A phenylalanine set among the leucines and isoleucines of a helix was the most distinctive residue of the site examined here, on an R3H domain-containing protein from a Gracilibacteria bacterium. A 63-residue minibinder was varied against this target, with each candidate made from the current lead and compared with it. All structures and binding outcomes were computational estimates, and none was measured.

The target sequence was: MIKLNNILDIFKFFKVEKEIENIINVFFSKLNLNINSIELKKEKENIFLITIKTDDKKESSLIIGPHGKNLEFIKSLLKLIISKNLNKNVILHLEVNDYLQSKDDKLIKLVSKKIDLVKKIKKDVGLPFLSSYERKKVHSYVADEAIGVFTESRGKGKERKLYICYENGFEEPEKTKKSQKTKLSIDINGNDI

The starting binder was: MRRSDDWFEELEEPLEEMFDFVEKKFGGDTVEKFVAMKLIFLIIVNQWLDREGGDDFDDFDDD

Computed backbone of the complex, before any changes:
């Protein structure tokens, strides 16, 4: 059970972790940004989750940028620098405070509300325009976490929308029962089914 | 353009610092180095622009 390779792997991890932290500290220092801490978590052999903590909302906004675009650029650049320094390709997940989690939470919250509506009115409901990433997120959420509904893309090109659809014959358990009217077909986004 | 009179001086130092940092990590002329320098420019320019914007983390709402 106890092997010398396990001890060497532990020493290698600490050295790599410290090296990554040093790279990130120097990187943000050269951008004239003050960060409070860096949390590094190894998810797999070449996959790292880096969480940057800052108390100052102005600092976090500068890192994130409009619609998170600057965060994506920073992630891409750090990936290149770290991969070069380690002489191997790495996958980075970069988070500032809880920005990406909060954005995903808002998306899932909207989808959950739409699922409830679909079950209530028993009619399909359209979602706003979503990116490819957001569509995958929603599809996975619905497939894994919801019963009695499914997702379907409709339309082409710019008019393509993801819909949450009612599964025929589904009956909600009593414990989660809300208003169970099957009356009007209503599309919150104004589209007629 | 009113506040842009000093923008190149505000950007010159952070650009030089970051280019120098990347030069140390990428020893030759490679596509990776070119991409890194492009990303540095985008980050620093957007950071400067965002100082004016404040911002909008959620463009998901549809009305």

The first candidate changed phenylalanine 21 to leucine in the binder's first helix and aspartate 62 to glutamate in its tail. Neither had assignable contacts, because the starting design could not be placed reliably on the target. The candidate ranked worse. It too lacked a settled position, which left the decline unexplained.

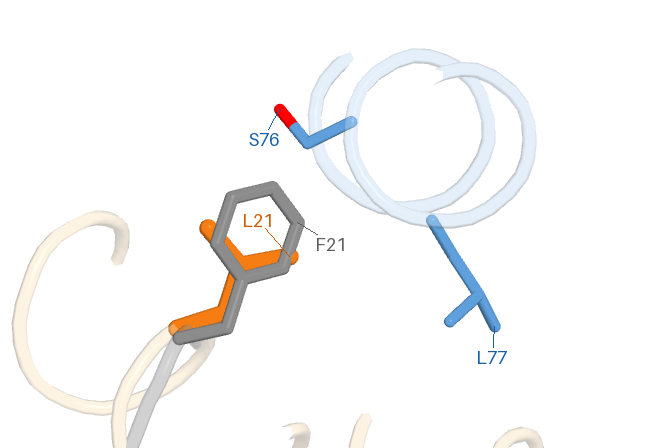
Phenylalanine 21 to leucine is overlaid near target Ser76 and Leu77, with the old side chain gray, the new one orange and target residues blue. Throughout, dashed lines are the polar contacts of just the one model drawn; the text goes by what most predictions agree on, which may be fewer bonds.

Asparagine 46 to tyrosine, in the second helix, was next paired with phenylalanine 60 to tryptophan in the tail, again at positions without known partners. Predicted affinity decreased. The larger aromatic side chains produced no defined interface from which to infer a cause.

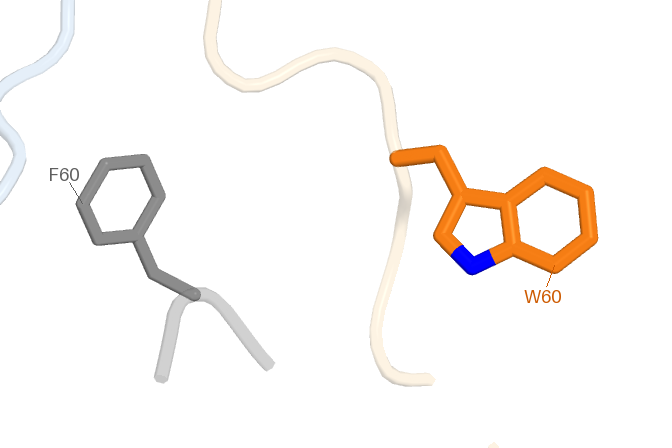
Phenylalanine 60 to tryptophan is overlaid, with no target residue near enough to draw.

Asparagine 46 to tyrosine recurred alongside aspartate 55 to histidine, another tail position with undetermined contacts. This pair scored below the starting design, which remained the current lead. The binder's placement was still uncertain, as was the reason for the loss.

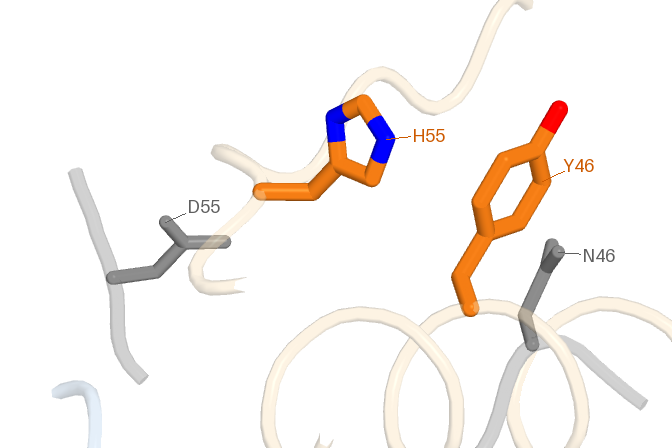
Asparagine 46 to tyrosine and aspartate 55 to histidine are overlaid, with no target residue in drawing range.

The next candidate changed glutamate 17 to valine and glutamine 47 to isoleucine, one polar residue in each helix, neither with established contacts. It ranked far better and became the current lead. The binder now adopted a defined position, with Val17 against target Lys30 and Ile47 grazing target Leu31, Leu33, Leu62 and Asn70. Nonpolar side chains probably cost less to bury beside these leucines and the lysine's hydrocarbon stem, although the two contributions could not be separated.

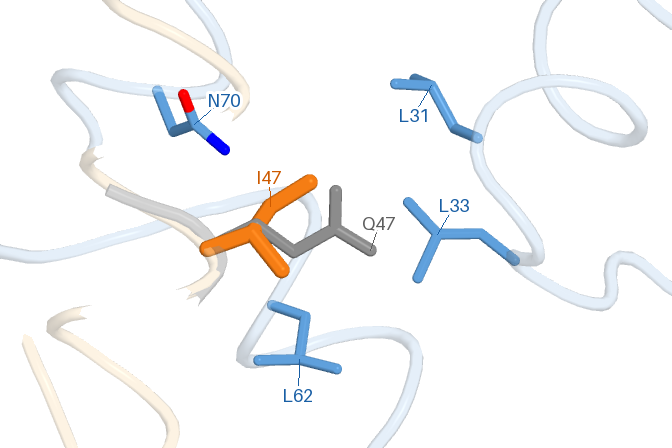
Glutamine 47 to isoleucine is shown with target Leu31, Leu33, Leu62 and Asn70.

Aspartate 50 to threonine was tried alone, at a second-helix position that lightly touched target Ser61, Leu62, Gly65 and Pro66. Predicted affinity increased, and the mutation was carried forward. Thr50 rested against target Leu62, suggesting that a neutral side chain with a methyl group suited this uncharged patch better than a carboxylate, which is costly to strip of water.

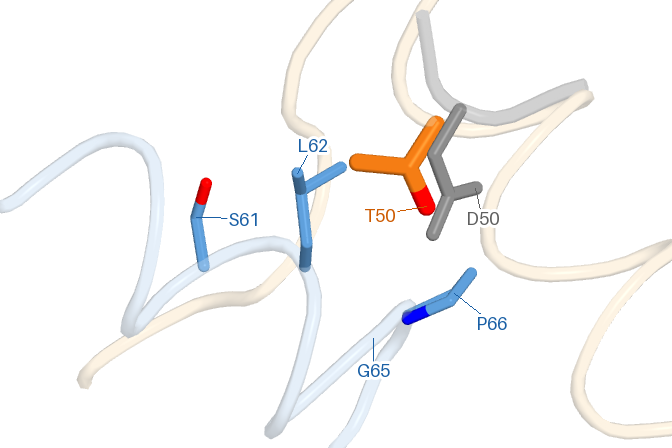
Aspartate 50 to threonine is shown with target Ser61, Leu62, Gly65 and Pro66.

Phenylalanine 26 to leucine, in the loop between the helices, came with leucine 42 to proline in the second helix. The former residue lay against target Leu80, Ile81 and Lys84, and the latter against Phe73, the target's distinctive phenylalanine. The ranking hardly moved, and neither mutation was kept. Leu26 retained only Lys84, while Pro42 still met Phe73. New packing of binder Val22 on target Leu77 and binder Ile47 on target Leu31 may have offset the losses.

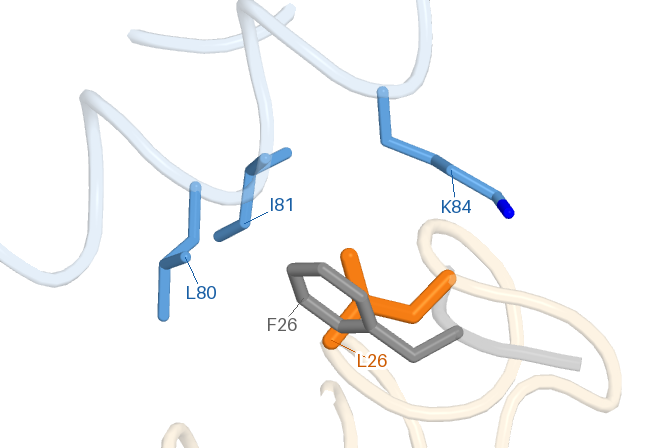
Phenylalanine 26 to leucine is shown with target Leu80, Ile81 and Lys84.

Alanine 36 to aspartate and leucine 39 to glutamine both altered the second helix. Ala36 had brushed target Leu77 and Leu80, while Leu39 sat against target Phe73, Ser76 and Leu77. By the model, this candidate was far less likely to bind. It lost its defined placement, plausibly because a charge and an amide now faced a largely hydrophobic surface.

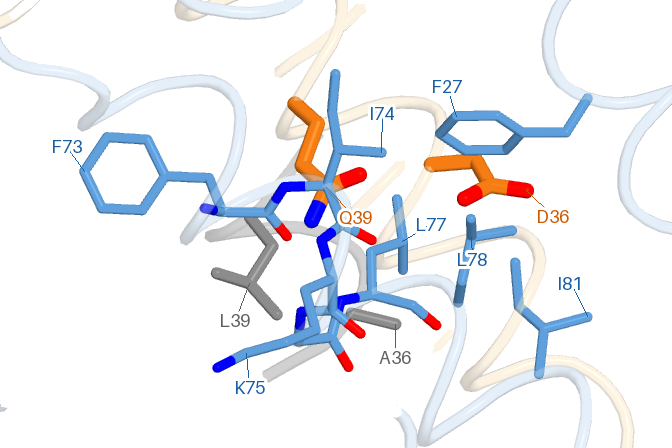
Leucine 39 to glutamine and alanine 36 to aspartate are overlaid near target Phe27, Phe73, Ser76, Leu77 and Ile81.

In the tail, aspartate 56 to glutamate accompanied phenylalanine 60 to alanine. Asp56 had no persistent partner, whereas Phe60 contacted target Lys103, Lys106, Leu107, Pro128 and Leu130. Predicted affinity was essentially unchanged, and the current lead stood. Neither replacement engaged the target steadily, so the ring's modelled contacts probably contributed little.

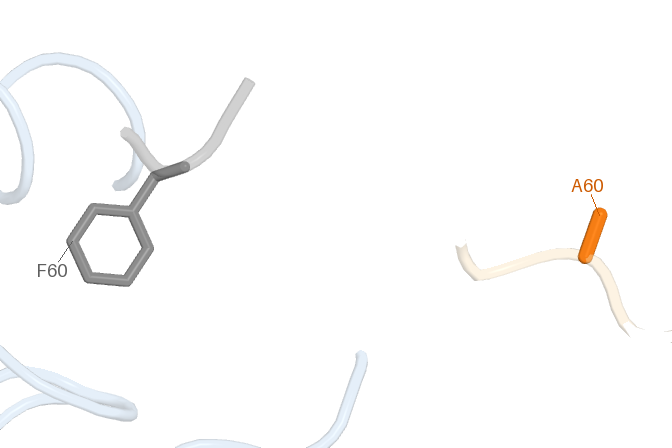
Phenylalanine 60 to alanine is overlaid, with no target residue close enough to appear.

Another candidate combined leucine 39 to isoleucine, isoleucine 47 to threonine and aspartate 56 to methionine. Leu39 had met target Phe73, Ser76 and Leu77, Ile47 had skimmed the target leucines near Asn70, and Asp56 had been free. The combination ranked worse. Ile39 kept the same partners, Thr47 met target Leu62 and hydrogen-bonded to Asn70, and Met56 stayed unengaged. These contacts did not explain the decline.

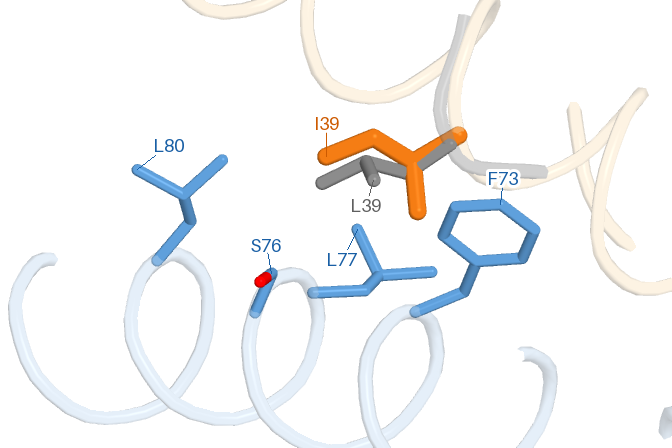
Leucine 39 to isoleucine is shown with target Phe73, Ser76, Leu77 and Leu80.

Arginine 51 to lysine altered a second-helix residue lying on target Leu62, while aspartate 63 to serine altered the unengaged terminus. The candidate scored about level with the current lead and was not retained. Lys51 preserved the contact, probably through its similar hydrocarbon stem, and Ser63 found no steady partner.

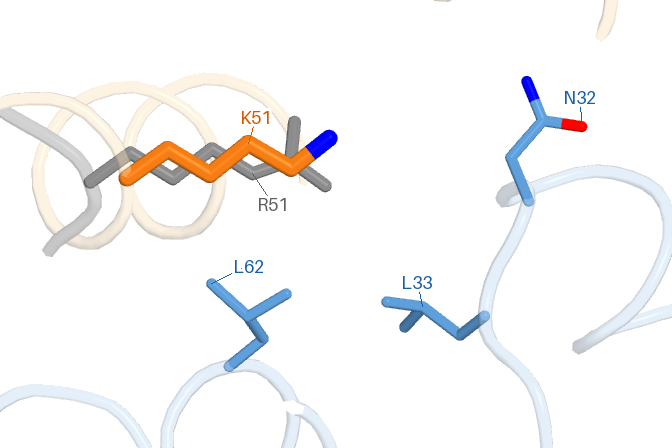
Arginine 51 to lysine is shown with target Asn32, Leu33 and Leu62.

Arginine 51 to leucine then removed the charge from that same neighbour of target Leu62. The ranking was again little changed, leaving the current lead in place. Leu51 kept the packing, and binder Asp59 gained contact and a hydrogen bond with target His67. A positive charge at position 51 therefore appeared dispensable.

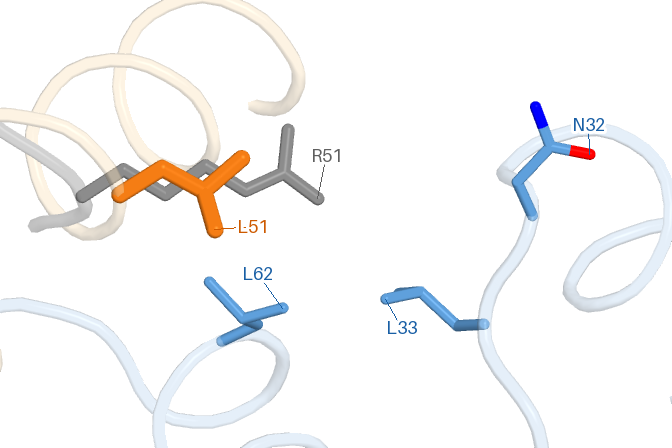
Arginine 51 to leucine is shown with target Asn32, Leu33 and Leu62.

Phenylalanine 21 to valine, asparagine 46 to tyrosine and phenylalanine 57 to aspartate were introduced together. Phe21 had nestled against target Val26, Phe27 and Lys30, Asn46 had met target Asn70, and Phe57 in the tail had grazed the target from Ile64 to His67. Predicted affinity decreased sharply, and no reliable arrangement remained. Loss of the ring at position 21 or crowding at 46 would each fit earlier results, but neither was tested alone.

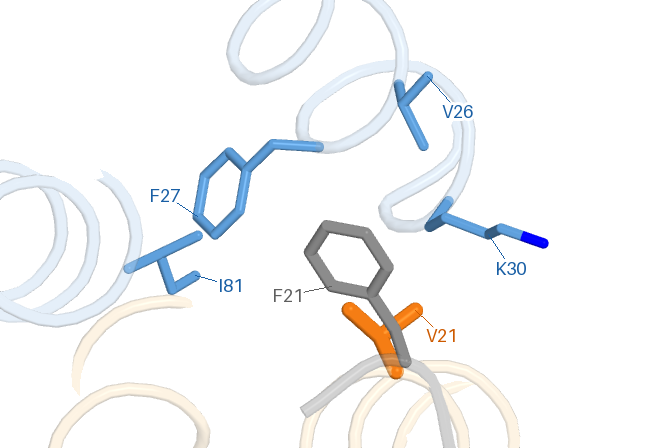
Phenylalanine 21 to valine is overlaid near target Val26, Phe27, Lys30 and Ile81.

Valine 35 to glutamine and alanine 36 to valine changed adjacent second-helix residues, the first resting on target Leu80 and the second just reaching Leu77 and Leu80. The pair was predicted to destabilize the complex. Val36 now met Leu80, Gln35 scarcely did, and the binder shifted. Its Glu13 and Pro14 reached target Lys30, the former through a salt bridge, but its Met18 lost target Lys30 and Leu31, and its Phe21 lost target Val26. The new ion pair apparently did not repay the lost hydrophobic packing.

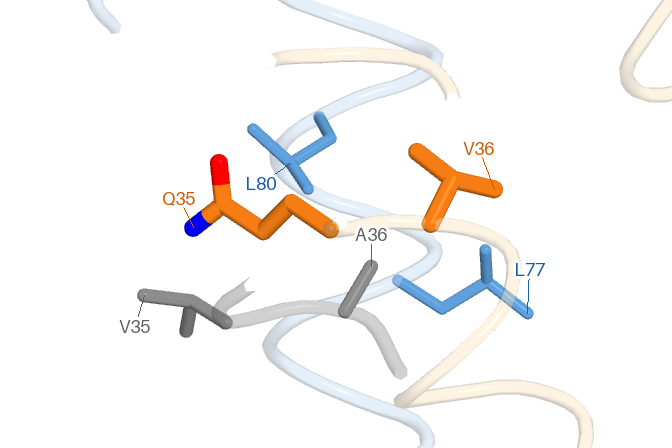
Alanine 36 to valine and valine 35 to glutamine are shown with target Leu77 and Leu80.

Leucine 39 to asparagine was paired with isoleucine 47 to leucine, replacing a close neighbour of target Phe73, Ser76 and Leu77 and a loose neighbour of the leucines near Asn70. The candidate scored far below the current lead. Although Leu47 settled against target Leu33 and Leu62, Asn39 made only glancing contact with its predecessor's partners. As with glutamine, polarity at position 39 was the likely cause.

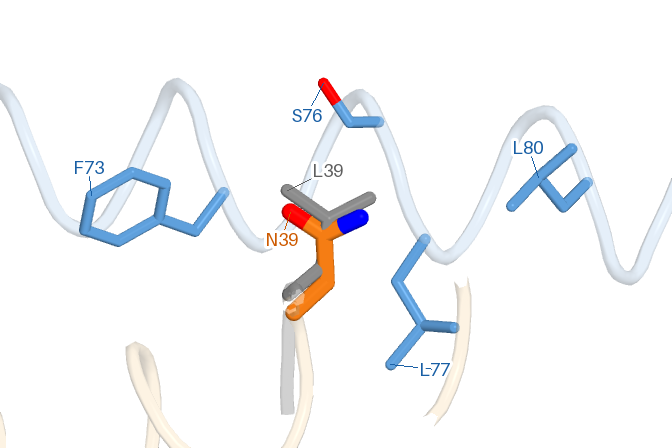
Leucine 39 to asparagine is shown with target Phe73, Ser76, Leu77 and Leu80.

A further candidate carried phenylalanine 26 to threonine and, in the second helix, glutamate 32 to valine and isoleucine 43 to phenylalanine. Phe26 had covered target Leu80, Ile81 and Lys84, Glu32 had brushed Leu80, and Ile43 had sat among target Leu31, Phe73, Ile74 and Leu77. It ranked far worse and could not be positioned with confidence. A ring may have been too bulky at position 43, though lost packing at 26 could also have mattered.

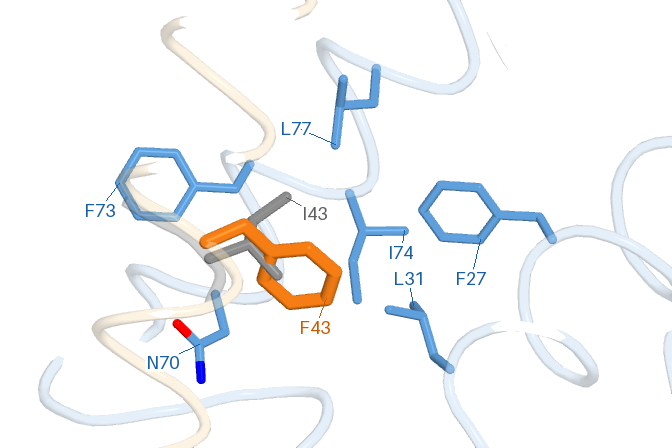
Isoleucine 43 to phenylalanine is shown with target Phe27, Leu31, Asn70, Phe73, Ile74 and Leu77.

Isoleucine 40 to alanine and isoleucine 43 to leucine, in the second helix, were combined with aspartate 59 to alanine in the tail. Ile40 had only grazed target Leu77, Ile43 had occupied the hydrophobic cluster just described, and Asp59 had no lasting contact. Predicted affinity increased, making this the current lead. Ala40 still grazed Leu77, while Leu43 contacted target Phe27, Leu31, Asn70, Phe73 and Ile74. Ala59 lay against target Ser61 and Ile64, with a backbone hydrogen bond to Ser61.

Elsewhere, binder Phe21 gained target Ile81, binder Ile47 closed on target Leu31, and binder Asn46 moved from target Asn70 to Phe73. Binder Leu39 and Phe60 lost target Phe73 and Leu107, respectively. A better-seated helix or a closer, less acidic tail could account for the gain, but no single mutation could be credited.

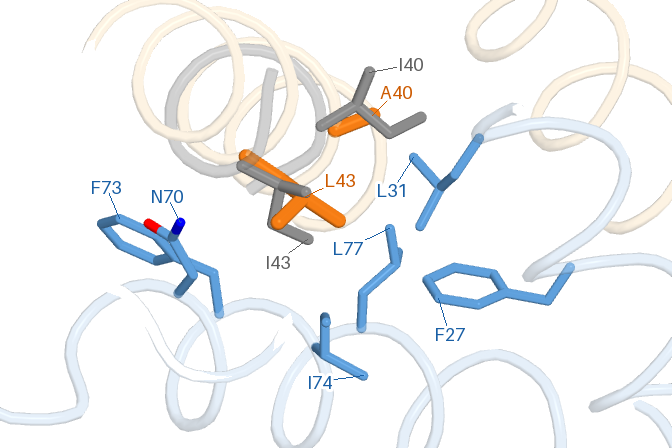
Isoleucine 43 to leucine and isoleucine 40 to alanine are shown with target Phe27, Leu31, Asn70, Phe73, Ile74 and Leu77.

This candidate was the best overall, ranking far better than the start and having a confidently predicted interface. It carried the mutations to Val17, Ala40, Leu43, Ile47, Thr50 and Ala59.

Its sequence was: MRRSDDWFEELEEPLEVMFDFVEKKFGGDTVEKFVAMKLAFLLIVNIWLTREGGDDFDAFDDD

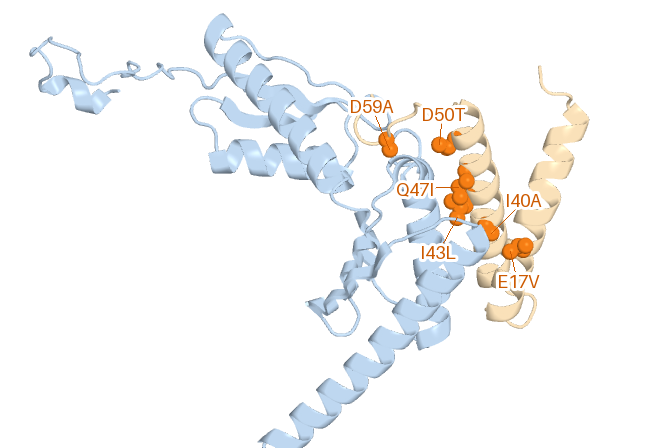
The whole final complex is shown with the target pale blue, the binder pale orange and side chains that differ from the start as orange spheres.

Overall, the predictions favored a hydrophobic face spread across both binder helices. Val17, Met18 and Phe21 covered the target around Phe27 and Lys30, while Leu39, Leu43 and Ile47 followed the target surface formed by Leu31, Phe73, Ile74 and Leu77. The preferred pattern, inferred mostly from combined mutations, was a small nonpolar residue at 17, an aromatic ring at 21, leucines at 39 and 43, and an aliphatic side chain at 47. Threonine in place of aspartate at 50 was the only gain isolated to one mutation.

Binder position 51 accepted lysine or leucine, and the ring at 60 appeared expendable. The predictions disfavored candidates with polar or charged residues at 35, 36 or 39, a smaller side chain at 21, or aromatic bulk at 43 or 46.